The target is a DUF4333 domain-containing protein from Streptomyces.

Target sequence: MLEADASPAAGAAFSEQLEYELRGRTLKMAGAPGATTATCPDGLESSKGTTTTCSVTYDGLKVEWTVRIGDNAAWSDQYVQYEATPNSGILTRDGVARLLYGNYSTMDYALCNDIPAAALVPLNTESKYRCEIVFPGKQPTGYASPVRATEAGPRAA

Starting minibinder sequence: PDVDPAALRDFAPEARRRILRIAEFPAVRAIFFLNDRSIMLFLVDGSMVYIEFDPNGNILDVETYR

Folding the sequences together gives this model.
Amino acid sequence: MLEADASPAAGAAFSEQLEYELRGRTLKMAGAPGATTATCPDGLESSKGTTTTCSVTYDGLKVEWTVRIGDNAAWSDQYVQYEATPNSGILTRDGVARLLYGNYSTMDYALCNDIPAAALVPLNTESKYRCEIVFPGKQPTGYASPVRATEAGPRAA
Amino acid sequence: PDVDPAALRDFAPEARRRILRIAEFPAVRAIFFLNDRSIMLFLVDGSMVYIEFDPNGNILDVETYR
């Protein structure tokens, strides 16, 4: 379960709710459990057109989310739409392993090129981290495929 | 799983021996070689085990996930 802990109380300030949301989105991107913190500017209003930057950490790695506040949802005045874009992706050894094993569950083993516990990488593009999947009865060929970070978690290239 | 010994050449000798023994356990479904000092095991029960070796091949860290 990849959810941020300590969800905000009912009636919490918009900034606190946004911080919780962005912690969760950052965890989803990492694809692995980890400690998160988030800071949006104090007094951030949910006014349409407001643009701001919130800082989120994942196990000490910092991701900045550019946030733009939109209209209230058509079905509720209590729900404000927003768009947020991170400045980096995160890849984790655990997230990559879970992703690749899920994709290739019949593998015997995988050979990766020095994946750290966590790393900041460019978002939505091939990272420098690669793994070769070796299936039963096969030998490694030396052709490892890159992984990439996406907002939905790691993906095979 | 059937691991080619050449895949272990960058590990310390003690780590190589431990890994080959680990690969023989029926409970180990797959092994990820993350770098020259650490592996991730996928077990048949769905759990994962991270193992890191020190430069001498002794186990430095073990983390289990469900």
């Amino acid at each position: 379960m990849l959810e941020a802990d300590a969800s905000p109380a009912a009636g919490a300030a918009f900034s606190e709710q946004l911080e919780y949301e962005l912690r969760g989105r950052t965890l989803k991107m990492a694809g692995a459990p980890g400690a998160t913190t988030a800071t949006c500017p104090d007094g951030l209003e949910s006014s349409k057109g407001t643009t701001t930057t919130c800082s989120v950490t994942y196990d000490g790695l910092k991701v900045e989310w550019t946030v733009r506040i939109g209209d209230n949802a058509a079905w509720s005045d209590q729900y404000v739409q927003y768009e947020a874009t991170p400045n980096s992706g995160i890849l984790t050894r655990d997230g990559v392993a879970r992703l690749l094993y899920g994709n290739y569950s019949t593998m015997d083993y995988a050979l990766c090129n020095d994946i750290p516990a966590a790393a900041l990488v460019p978002l939505n593009t091939e990272s420098k981290y690669r793994c070769e999947i070796v299936f039963p009865g096969k030998q490694p060929t030396g052709y490892a495929s890159p992984v990439r970070a996406t907002e939905a978690g790691p993906r095979a290239a | 799983p059937d691991v080619d010994p050449a895949a272990l050449r960058d590990f310390a000798p003690e780590a190589r021996r431990r890994i080959l023994r680990i690969a023989e356990f029926p409970a180990v479904r797959a092994i990820f070689f993350l770098n020259d000092r650490s592996i991730m095991l996928f077990l048949v029960d769905g759990s994962m085990v991270y193992i890191e070796f020190d430069p001498n091949g002794n186990i430095l860290d073990v983390e289990t996930y469900r």

All structures here, and all verdicts on binding, are computed rather than measured.

## Positions 1 and 31

In this model, P to Y at position 1 with I to V at position 31 appears to leave the binder far worse at binding. In the starting design, P1 rests on the target's D108, and I31 forms backbone hydrogen bonds with the target's D108 and A110. The variant cannot be placed reliably, and neither substitution can be singled out.

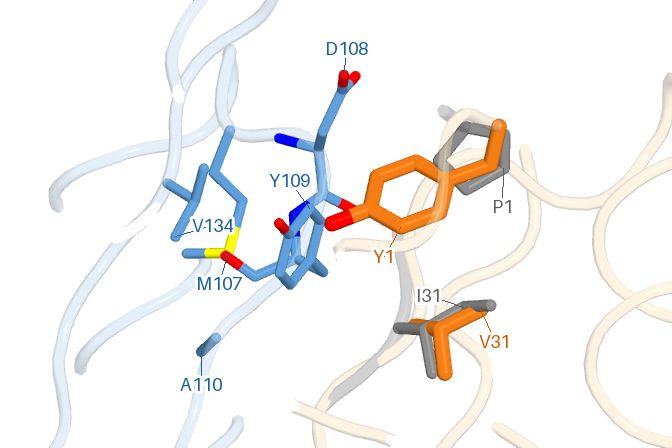
Binder substitutions P to Y at position 1 and I to V at position 31 are laid onto the earlier pose near target D108, Y109 and A110, with old side chains gray, new ones orange and target residues blue. These views use one predicted model apiece and draw its polar contacts as dashes; a bond that most other predictions lack is treated as absent in the text.

## Position 4

D to S at position 4 is expected to weaken the complex greatly. The binder's D4 lies in a loop and only grazes the target's Y109, Q139 and P140. Such light contact does not explain why the variant has no dependable binding geometry.

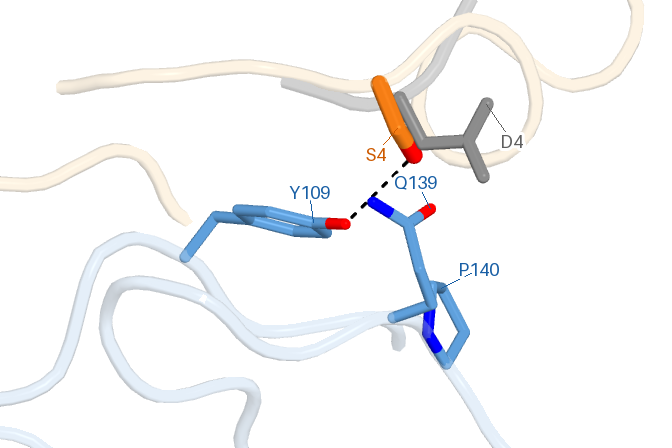
D to S at binder position 4, near target Y109, Q139 and P140.

## Positions 2 and 32

D to H at position 2 with F to L at position 32 helps predicted binding. Loop residue 2 stays on the fringe of the interface. In the binder's first strand, L32 keeps the phenylalanine's contacts with target A97, L100 and A110, gives up Y101 and M107, and reaches C112. A compact aliphatic group may suit this hydrophobic pocket between helix and strand, though neither substitution is tested alone. Both pass into the running best.

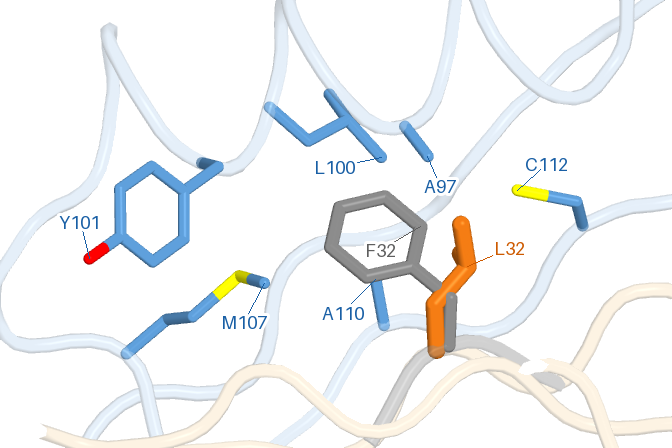
F to L at binder position 32, among target A97, L100, Y101, M107, A110 and C112.

## Positions 1 and 4

P to Y at position 1 with D to Y at position 4 severely compromises predicted affinity. The binder's P1 lies against target D108, while its D4 skims target Y109 and Q139. Bulky rings may disturb this loop, but the variant's placement is too uncertain to show how.

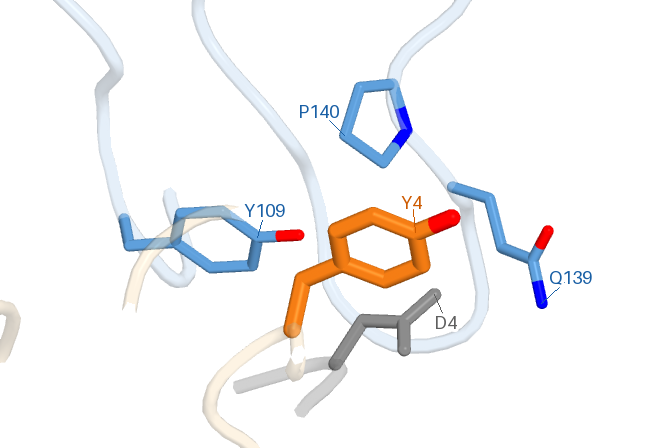
D to Y at binder position 4, near target Y109, Q139 and P140.

## Position 31

In this model, I to P at position 31 appears to make binding far worse, and no trustworthy complex emerges. The binder's I31 pairs through its backbone with target D108 and A110. Proline has no amide hydrogen to donate and fits poorly within a strand, so it probably breaks this pairing.

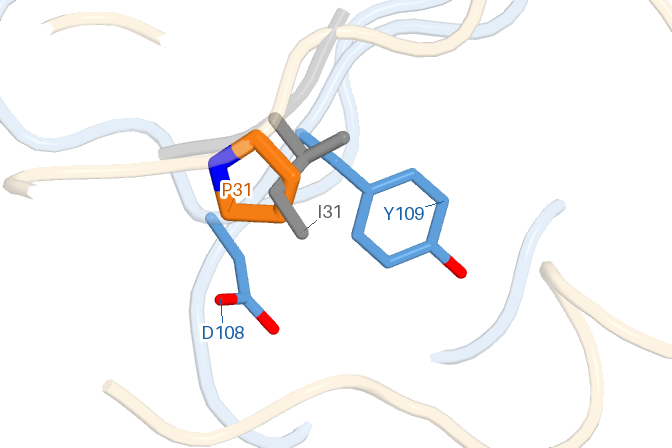
I to P at binder position 31, beside target D108 and Y109.

## Alanine at position 29

R to A at position 29 is expected to weaken the complex. From the binder's first strand, R29 lies against target Y101 and S105 and hydrogen-bonds to the Y101 backbone. Alanine makes only glancing contact, presumably for want of length and a side-chain donor.

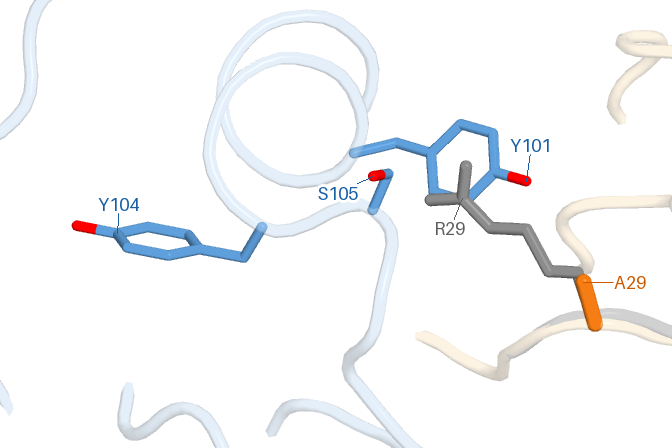
R to A at binder position 29, near target Y101, Y104 and S105.

## Methionine at position 50

Y to M at position 50 hurts predicted binding. Y50, in the binder's third strand, leans on target R93 and hydrogen-bonds to it, whereas methionine scarcely reaches it. The binder's L34 and N35 also lose hydrogen bonds to target D114. A flat aromatic ring probably supports the arginine better than a flexible chain does.

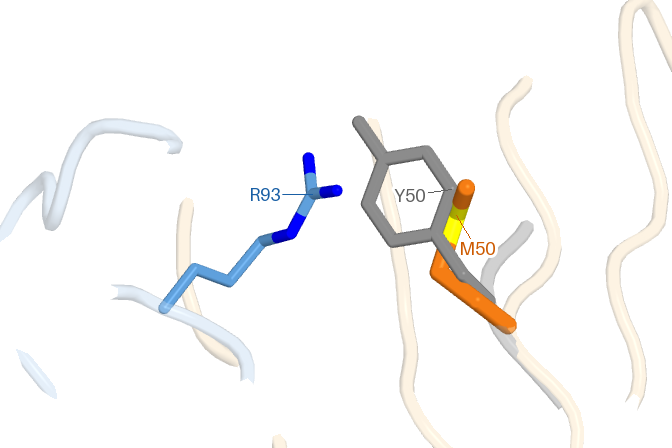
Y to M at binder position 50, beside target R93.

## Positions 35 and 50

N to K at position 35 with Y to Q at position 50 sharply lowers predicted affinity. The binder's N35 hydrogen-bonds to target D114, and its Y50 to target R93, but both replacements merely brush these partners. Lysine forms no salt bridge despite its complementary charge, and the binder's L34 loses its backbone bonds to target D114 and I115. Either substitution may contribute.

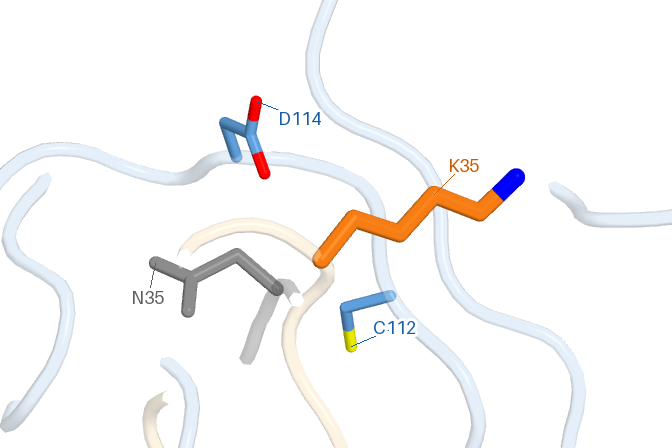
N to K at binder position 35, near target C112 and D114.

## Position 34

In this model, L to I at position 34 appears to improve binding. Both loop residues press against target R93 and form a backbone bond with D114, while the bond to target I115 disappears. The contacts do not explain the gain, although a beta-branched residue might steady the backbone as it leaves the strand. I34 joins H2 and L32 in the running best.

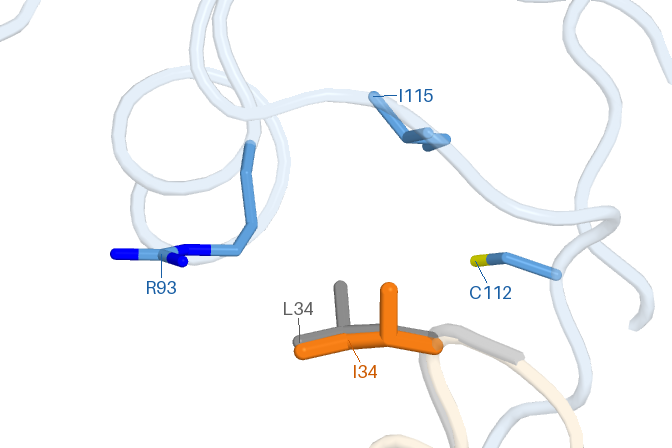
L to I at binder position 34, near target R93, C112 and I115.

## Methionine at position 29

R to M at position 29 is expected to weaken the complex greatly. Methionine is long, yet it loses both the hydrogen bond to the target's Y101 backbone and the close fit against Y101 and S105. Taken with the alanine variant, this suggests that the site favors arginine's charged, hydrogen-donating tip.

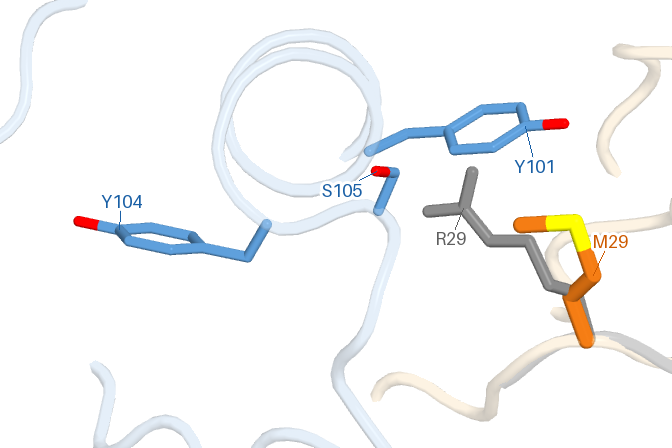
R to M at binder position 29, near target Y101, Y104 and S105.

## Position 65

Y to E at position 65 hurts computed binding. In the binder's fourth strand, Y65 hydrogen-bonds to target R93 and rests on D94. Glutamate loses that bond and brings a negative charge close to the aspartate, making repulsion a likely cause.

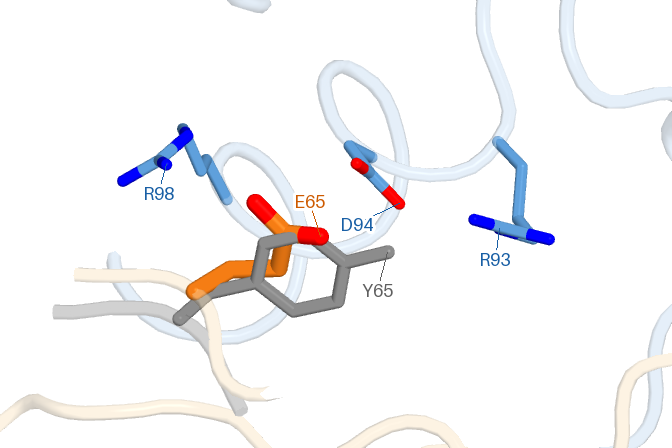
Y to E at binder position 65, near target R93, D94 and R98.

## Position 1

P to A at position 1 compromises predicted affinity. The binder's terminal proline sits against target D108, which alanine hardly meets. The ring seems to supply useful contact surface, and perhaps rigidity.

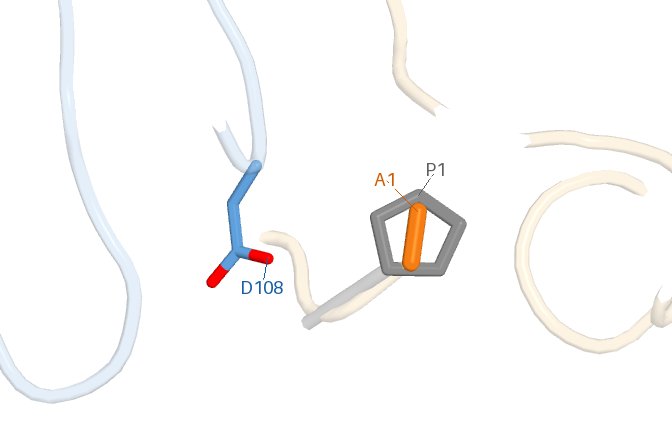
P to A at binder position 1, beside target D108.

## Positions 7 and 32

In this model, A to M at position 7 with L to W at position 32 appears to leave binding far worse. In the binder's helix, M7 keeps target Y109 and adds L111 and P140. The binder's W32 extends beyond target A97, A110 and C112 to R93, V96, L100 and I115, while its M40 loses target A97 and its Y65 loses the bond to target R93. The broader contact may reflect crowding by either larger side chain.

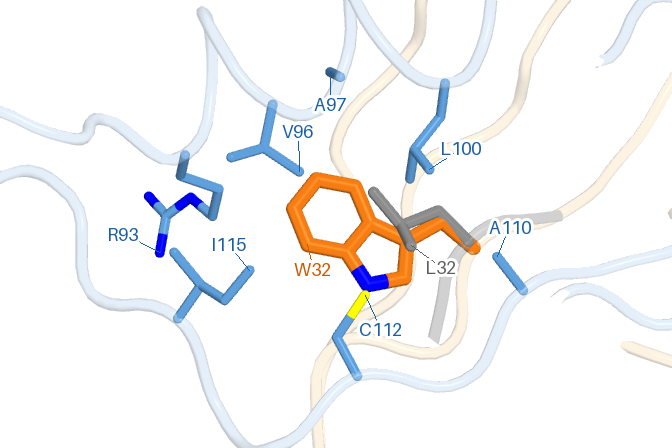
L to W at binder position 32, among target R93, V96, A97, L100, A110, C112 and I115.

## Positions 42 and 50

F to L at position 42 with Y to L at position 50 is expected to weaken the complex severely. F42, in the binder's second strand, spans target A97, L100, Y101 and M107, of which leucine retains only Y101. The binder's L50 still meets target R93, but its I34 and N35 lose hydrogen bonds to target D114. Uncovering the hydrophobic patch is a plausible cost, though the two effects cannot be separated.

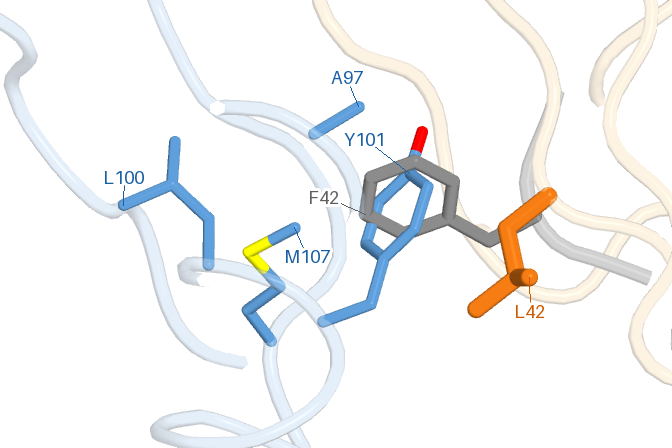
F to L at binder position 42, near target A97, L100, Y101 and M107.

## Phenylalanine at position 50

Y to F at position 50 neither clearly helps nor hurts predicted binding, and the running best keeps tyrosine. At this stage the binder's Y50 lies against target R93 without a hydrogen bond, and phenylalanine does likewise. Set beside the methionine variant, this suggests that the ring matters more than the hydroxyl.

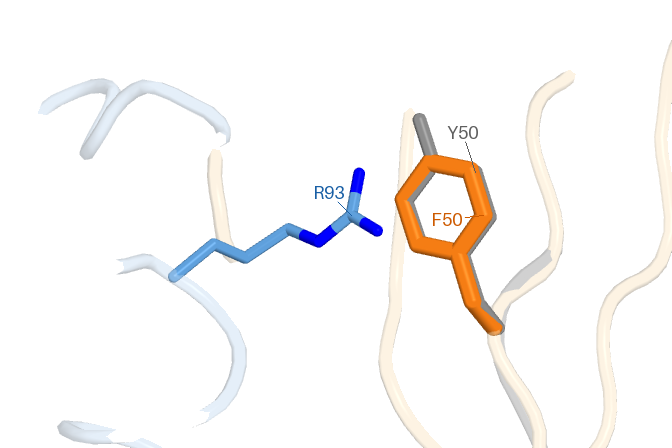
Y to F at binder position 50, beside target R93.

## Positions 30 and 43

A to G at position 30 with L to S at position 43 greatly reduces predicted affinity. The binder's A30 fits against target M107, which glycine only skims. Its L43 makes a backbone hydrogen bond with target Y101, whereas serine has no lasting contact with the target. Both substitutions remove nonpolar bulk from strands, so either might also loosen the binder's fold.

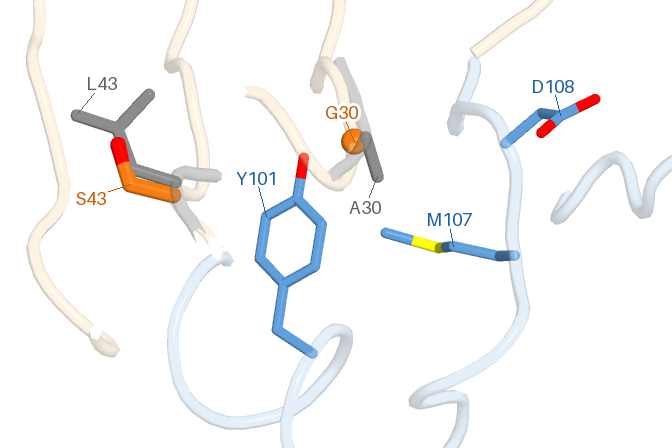
A to G at binder position 30 and L to S at position 43, near target Y101, M107 and D108.

## Position 40

In this model, M to F at position 40 appears to make the binder better at binding. From the second strand, methionine rests on target A97, while phenylalanine covers R93 and D94 as well. The hydrogen bond to target R93 passes from the binder's Y65 to its Y50. A broad, rigid ring probably fits this face of the target helix more fully, and F40 enters the running best.

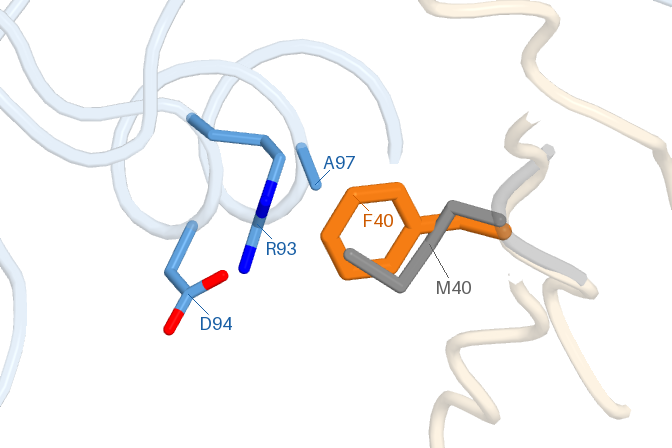
M to F at binder position 40, against target R93, D94 and A97.

## Position 65 with F40 present

Y to E at position 65, now made in the design carrying F40, is expected to weaken the complex greatly. Here the binder's Y65 hydrogen-bonds to target D94. Glutamate gains a salt bridge with target R98 but again sits near D94, and the binder's N35 loses its bond to target D114. The salt bridge apparently cannot offset the repulsion and lost bonds.

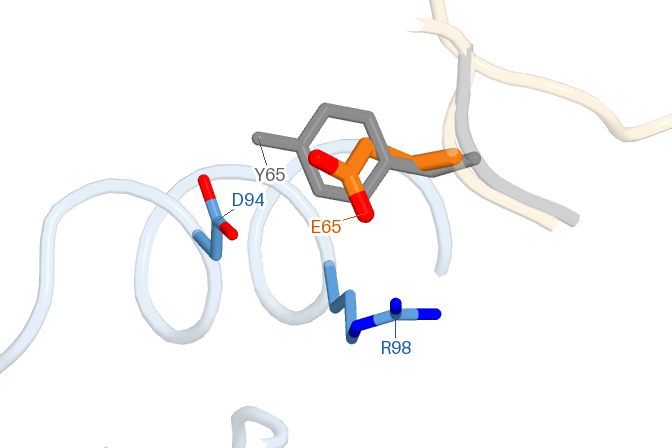
Y to E at binder position 65, near target D94 and R98.

## Positions 31 and 47

I to V at position 31 with S to D at position 47 leaves predicted binding about the same, and neither is carried forward. Valine, also beta-branched, preserves the backbone bonds to target D108 and A110, while binder residue 47 only grazes target Y101 in either form. This tolerance hints that tyrosine at position 1 is the liability in the first variant, although the backgrounds differ.

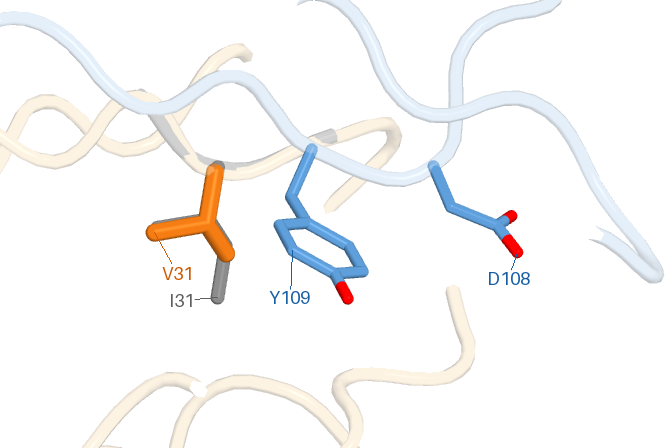
I to V at binder position 31, beside target D108 and Y109.

## The overall best

The best design carries D to H at position 2, F to L at position 32, L to I at position 34 and M to F at position 40. It is predicted to bind far better than the starting design, with a confidently modelled interface.

Final sequence: PHVDPAALRDFAPEARRRILRIAEFPAVRAILFINDRSIFLFLVDGSMVYIEFDPNGNILDVETYR

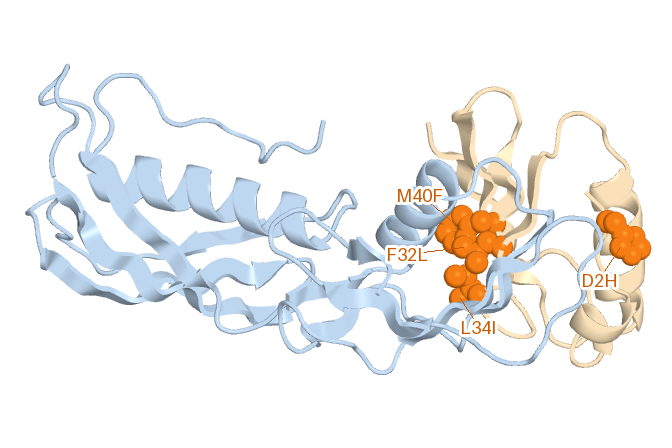
The whole final complex, with the target pale blue, the binder pale orange and side chains that differ from the start as orange spheres.

## What the target favors

The predictions favor a binder strand whose backbone, at positions 31 and 33, pairs with target D108, A110 and C112. Isoleucine or valine appears to serve at 31, and F33 covers target Y109 and L111. In the following loop, the binder's I34, N35 and R37 hold target D114 through a backbone bond, a further hydrogen bond and a salt bridge, respectively.

Against the target helix, the favored binder has a medium-sized hydrophobic residue at 32 and aromatic rings at 40, 42, 50 and 65, with the evidence for 32 and 42 coming from paired substitutions. It also keeps arginine at 29 to reach the target's Y101 backbone, and proline at 1 against target D108.

The predictions argue against proline within the paired strand, a negative charge beside target D94, and replacing the binder's D4 with serine, light as its contacts are. They also disfavor enlarging binder positions 7 and 32 together, or trimming 30 and 43 together.